The surface this antibody Fv covers is mostly loop, with some strand and a little helix, on a META domain-containing protein from Brevibacterium. Every structure and binding outcome here comes from a prediction model, and none is measured.

Target: MADPTPQVQGRWNAQDPANAFLSFGDLVPEGESRPFTNPGEGQLSGSDGCNGVGGSYRPDGDTATIRRGPSTLRACPGVDTWLRGAAKVRVDGDTLHVFNSRDEEIGTLTRAHDA

Starting design: VH: EVQLVESGGGLVQPGGSLRLSCAASGFTFSDFYMNWVRQAPGKGLEWVGEILDEPTNYTTHYAESVKGRFTISRDDSKNSLYLQMNSLKTEDTAVYYCARTPLWVEGEDNEDLRKDPWGQGTTVTVSS VL: DIVMTQTPLSLSVTPGQPASISCKSSQSVLNDDGYSLLNWVLQKPGQSPQRLIYEASNRDSGVPDRFSGSGSGTDFTLKISRVEAEDVGVYYCMQTYWLYTFGQGTKLEIK

Backbone model:
Amino acid sequence: MADPTPQVQGRWNAQDPANAFLSFGDLVPEGESRPFTNPGEGQLSGSDGCNGVGGSYRPDGDTATIRRGPSTLRACPGVDTWLRGAAKVRVDGDTLHVFNSRDEEIGTLTRAHDA
Amino acid sequence: EVQLVESGGGLVQPGGSLRLSCAASGFTFSDFYMNWVRQAPGKGLEWVGEILDEPTNYTTHYAESVKGRFTISRDDSKNSLYLQMNSLKTEDTAVYYCARTPLWVEGEDNEDLRKDPWGQGTTVTVSS
Amino acid sequence: DIVMTQTPLSLSVTPGQPASISCKSSQSVLNDDGYSLLNWVLQKPGQSPQRLIYEASNRDSGVPDRFSGSGSGTDFTLKISRVEAEDVGVYYCMQTYWLYTFGQGTKLEIK
């Protein structure tokens, strides 16, 4: 049977910077293999407003853990790139709570509804 | 193999316009930021500008020397990068290269992502 | 803009002898993750530029180990322990911290 759709799946946007986001894709089905994404994980794309914040994610109920993938390393003066610290998320309706690797909440994102 | 091939160079009069193209192959073009770099005869390398990716709504940045006159665009469905040059000046005479911004992966050595490919260049001559 | 200043601008070296090129940036190119975003690029005669060193000190694949980069923040050095005839060309430092800027280039010749 196909795995259930993760609660985190879809696009979540930051208010500031306005171009920051996370997007959680479909899970890789059991028995399949993808570059950079293991079975039981999904593809994560995103940006902190400056550099990519992408890779893969592993869902667990209303949460997910993030494993970072390819990005650029540039600086963007004046941009608050808080989302670069994202390591774990938790869904609460249309709000996604974002936590760093020390399990501290660092911000929230809002579910995109028109994708 | 990763390849970038520039085209569209030629002879143009001051005040004229010219559009350069860069055809990409051997990698997922839409994942990468792209750059134009030029080199005037007998001179060093000069960055012209960049275009980011679809998630940034294709944000561009330009060197001050070309701002307002040059426009960078891309078509991810055609794996192509473009440089529209307007109001050309003699100091725009150069070989124009396209270049891909390398990607970094923490804890992983992915040679293809961190490669720094450059095209062979296309020559623009701005002369009366 | 971040200004990159190279010295010397020209260098003539007897084969087998060392060479050293300095690059200074007008502001730090060290990012929040601790990487100095400084590359060394070689343009051999008649060829397109090719990167030798990324992140100040990492050699690209296929670059001989006689090339080494060092430095952090604002002061960077490229060293060639034993110059060979194939090393001739123009060496540029370039920063990728904010936008891109290149040093003026250092022309390496064999005497």

Binder residues are marked VH or VL and numbered sequentially along each chain; unmarked residues are the target's. Each candidate is built on, and compared with, the best design so far, called the reference. The first reference is the starting design, which cannot be placed confidently on the target.

## Candidate 1

VH W104R, VH D116A and VL N31D alter charges at positions with no reliable contacts yet. Does this candidate bind more or less tightly?

Less tightly, the model predicts. Its placement is still uncertain, so contacts offer no explanation.

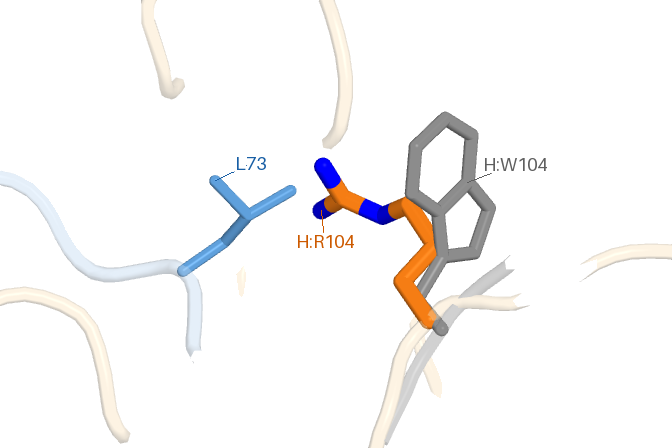
VH W104R near L73, with the old binder laid onto the new pose (old side chain gray, new orange, target blue). In every panel, a dashed line is a polar contact in that particular model; a bond that most other predictions lack is treated as absent in the text.

## Candidate 2

Still without known contacts to go on, how would you characterise the effect of VH L52E, VH W104F and VL W98R?

Neutral: predicted binding is about the same, and the reference stays. A pose does emerge, with VH E52 salt-bridging R74, VL R98 grazing A75 and P77, and VH F104 resting on L73 while hydrogen-bonding backbone to backbone with S71. Plausible contacts evidently need not bring a gain.

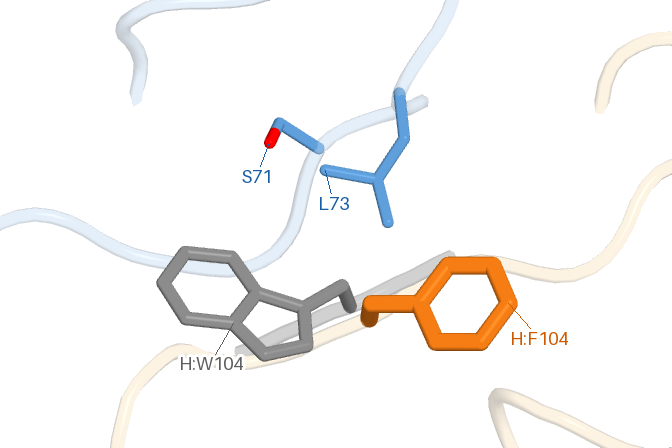
VH W104F beside S71 and L73.

## Candidate 3

What do VH Y33W, VH T56N and VH W104Y do to the binding of the unplaced starting design?

They enhance predicted binding, and this becomes the reference. VH W33 lies against T72 and R74, VH N56 brushes S47, and VH Y104 makes the S71 backbone bond and covers L73. Tryptophan's broad ring may suit arginine's long side chain, though no edit is tested alone.

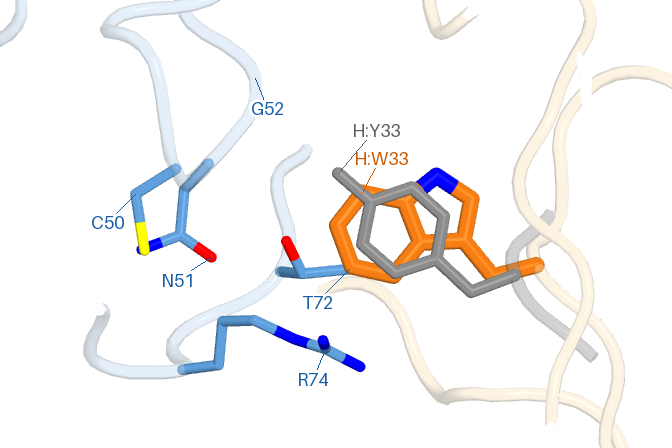
VH Y33W with C50, N51, G52, T72 and R74.

## Candidate 4

VH V105 sits against P70, while VL Y97 touches A75 and shares a backbone hydrogen bond with it. Are VH V105T and VL Y97K likely to make the binder stickier?

No, it is predicted to be far less sticky and loses its defined pose. A hydroxyl beside proline and a charge beside alanine may both suit these nonpolar spots poorly.

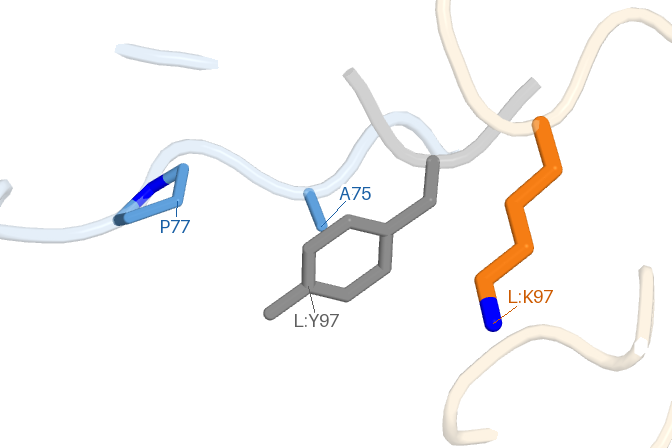
VL Y97K near A75 and P77.

## Candidate 5

VH T101 grazes T72, and VH L113 leans on F36 and P70. Do VH T101S and VH L113M hurt binding?

Yes, modelled binding suffers and the placement becomes uncertain. Both edits remove a branched side chain, which might help shape the CDR-H3 loop.

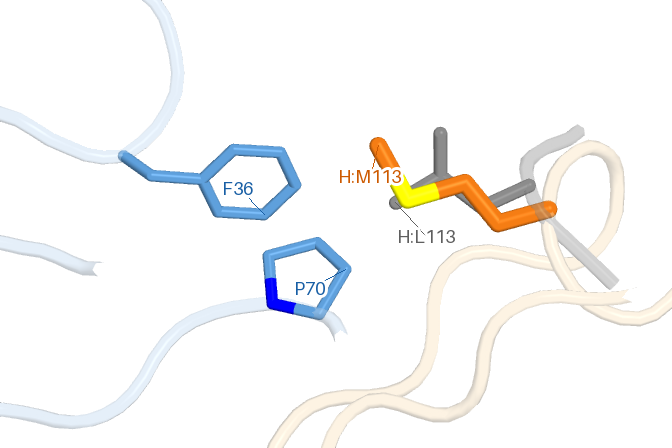
VH L113M beside F36 and P70.

## Candidate 6

VH Y104 engages S71 and L73, and VL Y97 engages A75. Could VH Y104S and VL Y97I boost binding?

No, they are expected to reduce it, and no reliable pose remains. Backbone hydrogen bonds do not require tyrosine, but one or both rings may provide packing that supports them.

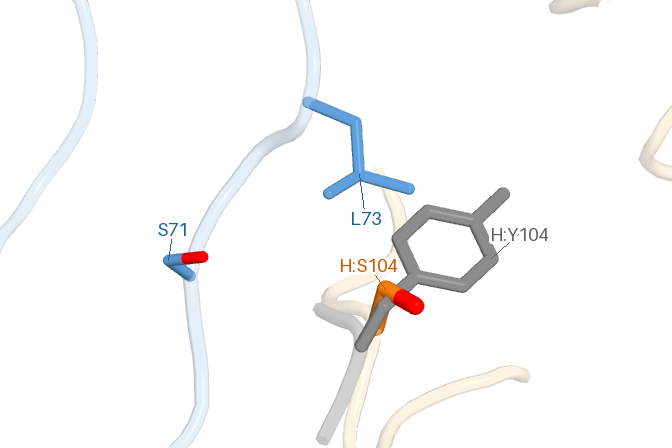
VH Y104S with S71 and L73.

## Candidate 7

VH Y104R and VH V105A change the neighbours covering P70, S71 and L73. Is binding tighter or weaker than in the reference?

Far weaker, by prediction, with no dependable placement. Alanine offers P70 less nonpolar surface, and trading a ring for a flexible charged chain may compound the loss.

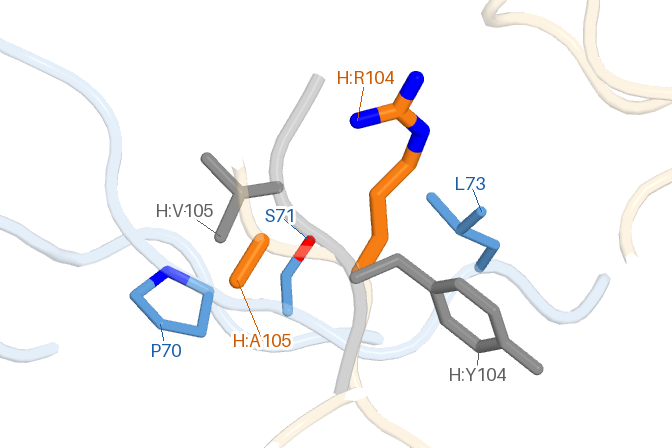
VH Y104R and VH V105A along P70, S71 and L73.

## Candidate 8

VH L52 has no lasting target contact, while VL W98 lies on C76 and P77. What is the effect of VH L52G with VL W98I?

Favourable: computed binding improves, and both edits carry forward. VL I98 keeps P77, and VH G52 still lacks a steady partner. Elsewhere, VH N56 gains a hydrogen bond to S47 and VL L37 leaves R74. Less bulk may let the loops settle differently.

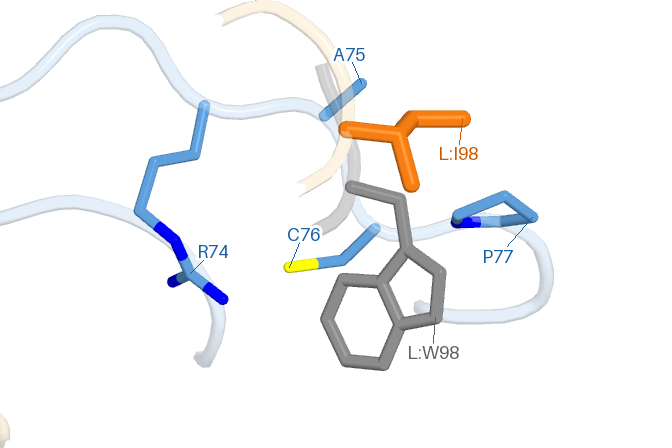
VL W98I near R74, A75, C76 and P77.

## Candidate 9

VH P55 rests on F21, VL D32 has no steady partner, and VL Y97 holds A75. Are VH P55I, VL D32W and VL Y97S likely to make the binder stickier?

No, predicted binding falls sharply and the pose is unresolved. Lost proline rigidity, added tryptophan bulk or the missing tyrosine ring could each contribute.

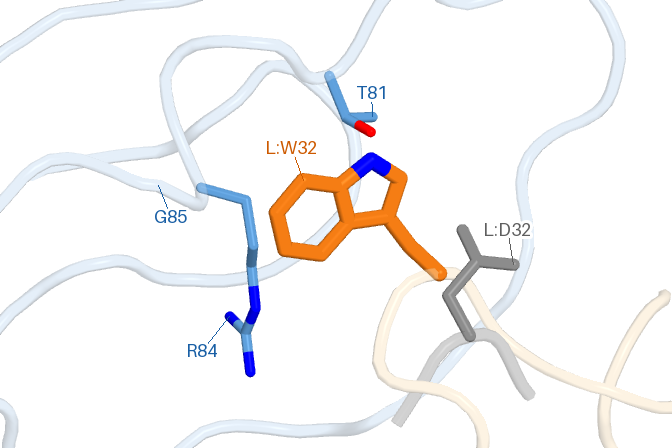
VL D32W near T81, R84 and G85.

## Candidate 10

VH W33 presses against R74, VH N56 hydrogen-bonds to S47, and VH Y104 meets S71 and L73. Would VH W33I, VH N56E and VH Y104R hurt binding?

Yes, it suffers in the model. VH E56 salt-bridges R74, VH R104 keeps the tyrosine's contacts, and VL N31 and VL Y35 reach L73. However, VH I33 only skims T72 and R74, so lost ring packing may outweigh the additions.

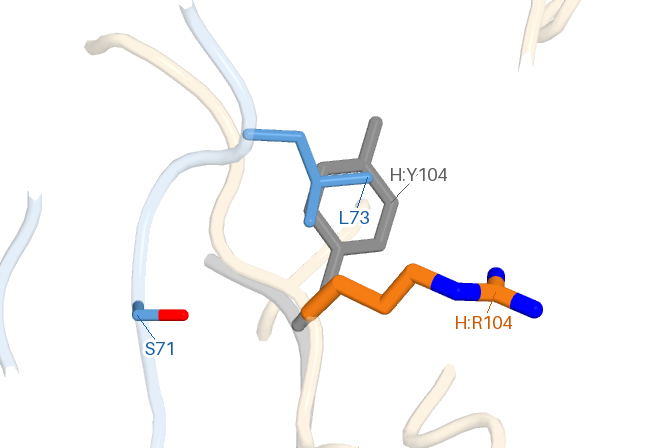
VH Y104R against S71 and L73.

## Candidate 11

VH Y104 contacts S71 and L73, VH E106 has no regular partner, and VH L113 touches P70. Could VH Y104N, VH E106V and VH L113F strengthen binding?

No, predicted binding drops. VH N104 retains both partners, VH V106 brushes R68, VH F113 spans F36 and P70, and VL Y35 meets L73. These contacts do not explain the decline.

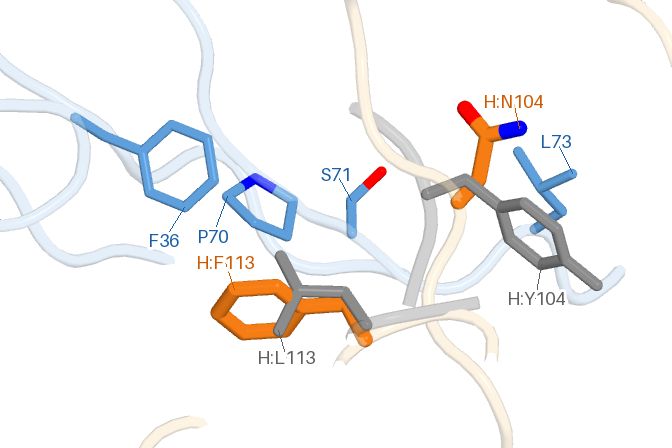
VH Y104N and VH L113F with F36, P70, S71 and L73.

## Candidate 12

VH E50 forms a salt bridge with R74, whereas VH E106 makes no steady contact. Does a candidate with VH E50D and VH E106P bind more or less tightly?

More tightly, as modelled, and it becomes the reference. The shorter VH D50 loses the bridge, while VH P106 settles against R68. Proline may add packing and stiffen CDR-H3, and the bridge appears dispensable here.

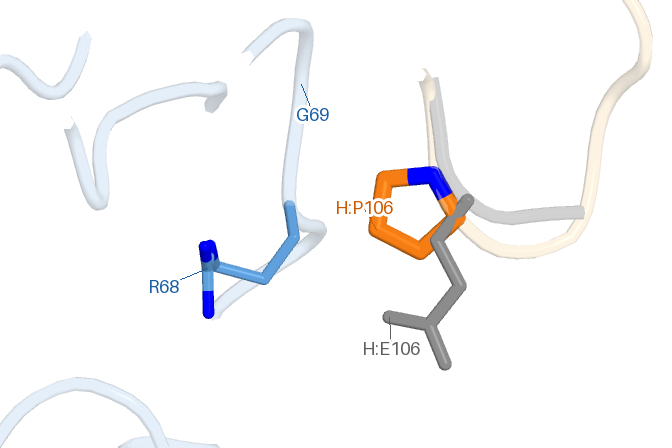
VH E106P beside R68 and G69.

## Candidate 13

VH N56 hydrogen-bonds to S47, and VH D116 has no consistent target contact. How would you characterise VH N56L with VH D116A?

Favourable: predicted binding improves, and the reference takes both edits. VH L56 nestles against S47, C50 and N51, suggesting that packing serves this patch better than the hydrogen bond. VH A116 gains no contact but could act indirectly.

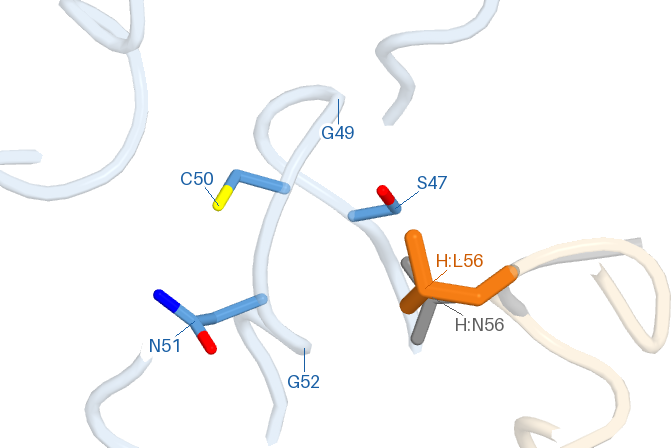
VH N56L with S47, G49, C50, N51 and G52.

## Candidate 14

VH L56 covers S47, C50 and N51, VH P102 grazes T72, and VL Y97 holds A75. What do VH L56F, VH P102D and VL Y97R do to binding?

They greatly impair it in the prediction. Yet VH F56 adds G52, VH D102 brushes S71 and T72, and VL R97 preserves the A75 contacts. The contacts leave this unexplained, though removing proline might loosen CDR-H3.

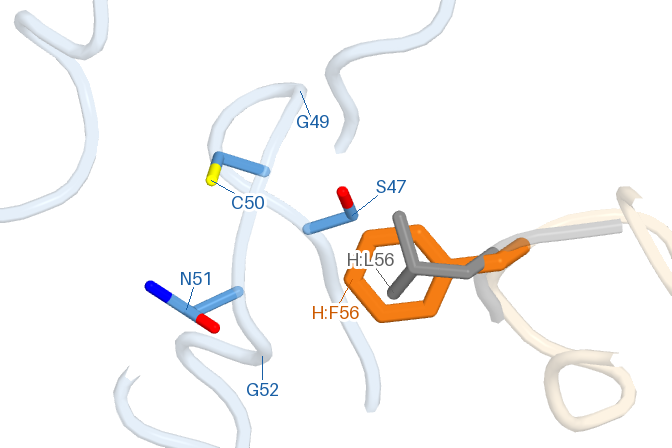
VH L56F with S47, G49, C50, N51 and G52.

## Candidate 15

VH L103 lies across P70, S71 and T72, and VL D33 salt-bridges R84. Are VH L103F and VL D33S likely to make the binder stickier?

No, it is computed to be much less sticky, with no trustworthy pose. Phenylalanine may crowd the target loop, and neutral serine cannot sustain the salt bridge. Either could be responsible.

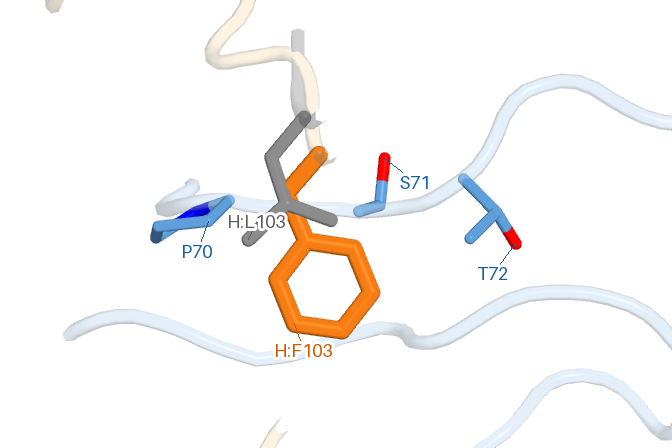
VH L103F against P70, S71 and T72.

## Candidate 16

VH W33 covers T72 and R74, and VH L56 covers S47, C50 and N51. Do VH W33Y and VH L56T hurt binding?

Yes, predicted binding suffers badly. VH Y33 keeps both partners and adds a hydrogen bond to the C50 backbone, but VH T56 loses steady contact and VH P106 leaves R68. The smaller side chains probably fill the interface less well.

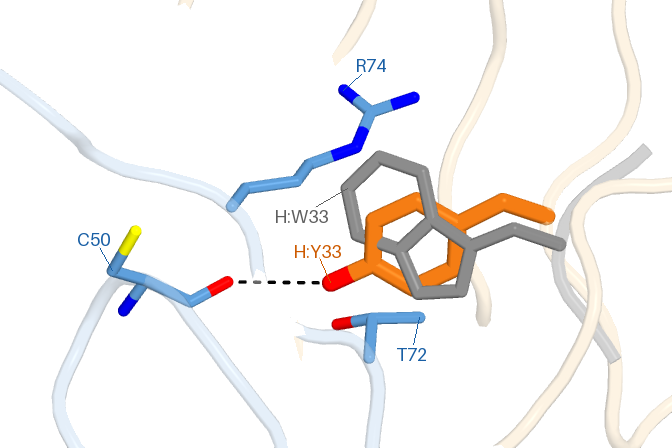
VH W33Y with C50, T72 and R74.

## The resulting design

Candidate 13 is the best overall, with a confident pose and far better predicted binding than the start. It carries VH Y33W, VH E50D, VH L52G, VH T56L, VH W104Y, VH E106P, VH D116A and VL W98I.

Final design: VH: EVQLVESGGGLVQPGGSLRLSCAASGFTFSDFWMNWVRQAPGKGLEWVGDIGDEPLNYTTHYAESVKGRFTISRDDSKNSLYLQMNSLKTEDTAVYYCARTPLYVPGEDNEDLRKAPWGQGTTVTVSS VL: DIVMTQTPLSLSVTPGQPASISCKSSQSVLNDDGYSLLNWVLQKPGQSPQRLIYEASNRDSGVPDRFSGSGSGTDFTLKISRVEAEDVGVYYCMQTYILYTFGQGTKLEIK

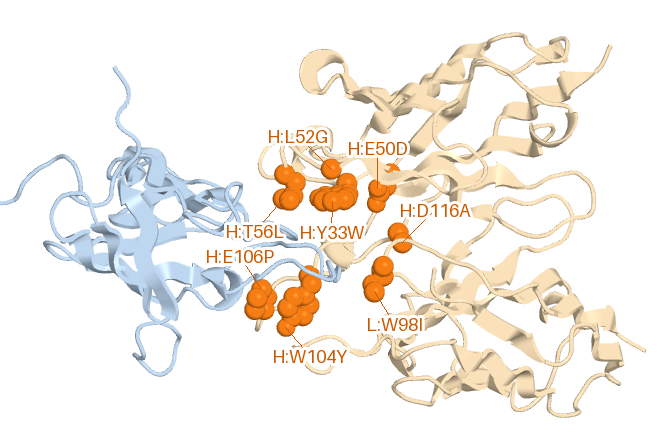
The final complex, with the target pale blue, the binder pale orange and side chains that differ from the start as orange spheres.

## What this target wants

The predictions favour fitted, largely nonpolar packing along the stretch from R68 to P77. VH L103, VH V105 and VH L113 surround P70, with VH V105 also reaching F36 and VH P106 meeting R68. VH Y104 and VL Y97 make backbone hydrogen bonds to S71 and A75, respectively. VH Y104 and VL L37 cover L73, and VL I98 meets P77.

Around this core, they favour a broad ring at VH 33 against T72 and R74, proline at VH 55 against F21, leucine at VH 56 against S47, C50 and N51, and an acid at VL 33 facing R84.

They discourage replacing either tyrosine, making VH V105 smaller or more polar, enlarging VH L103, or giving up packing for a salt bridge to R74. Because every candidate combines edits, these preferences are inferences rather than isolated effects.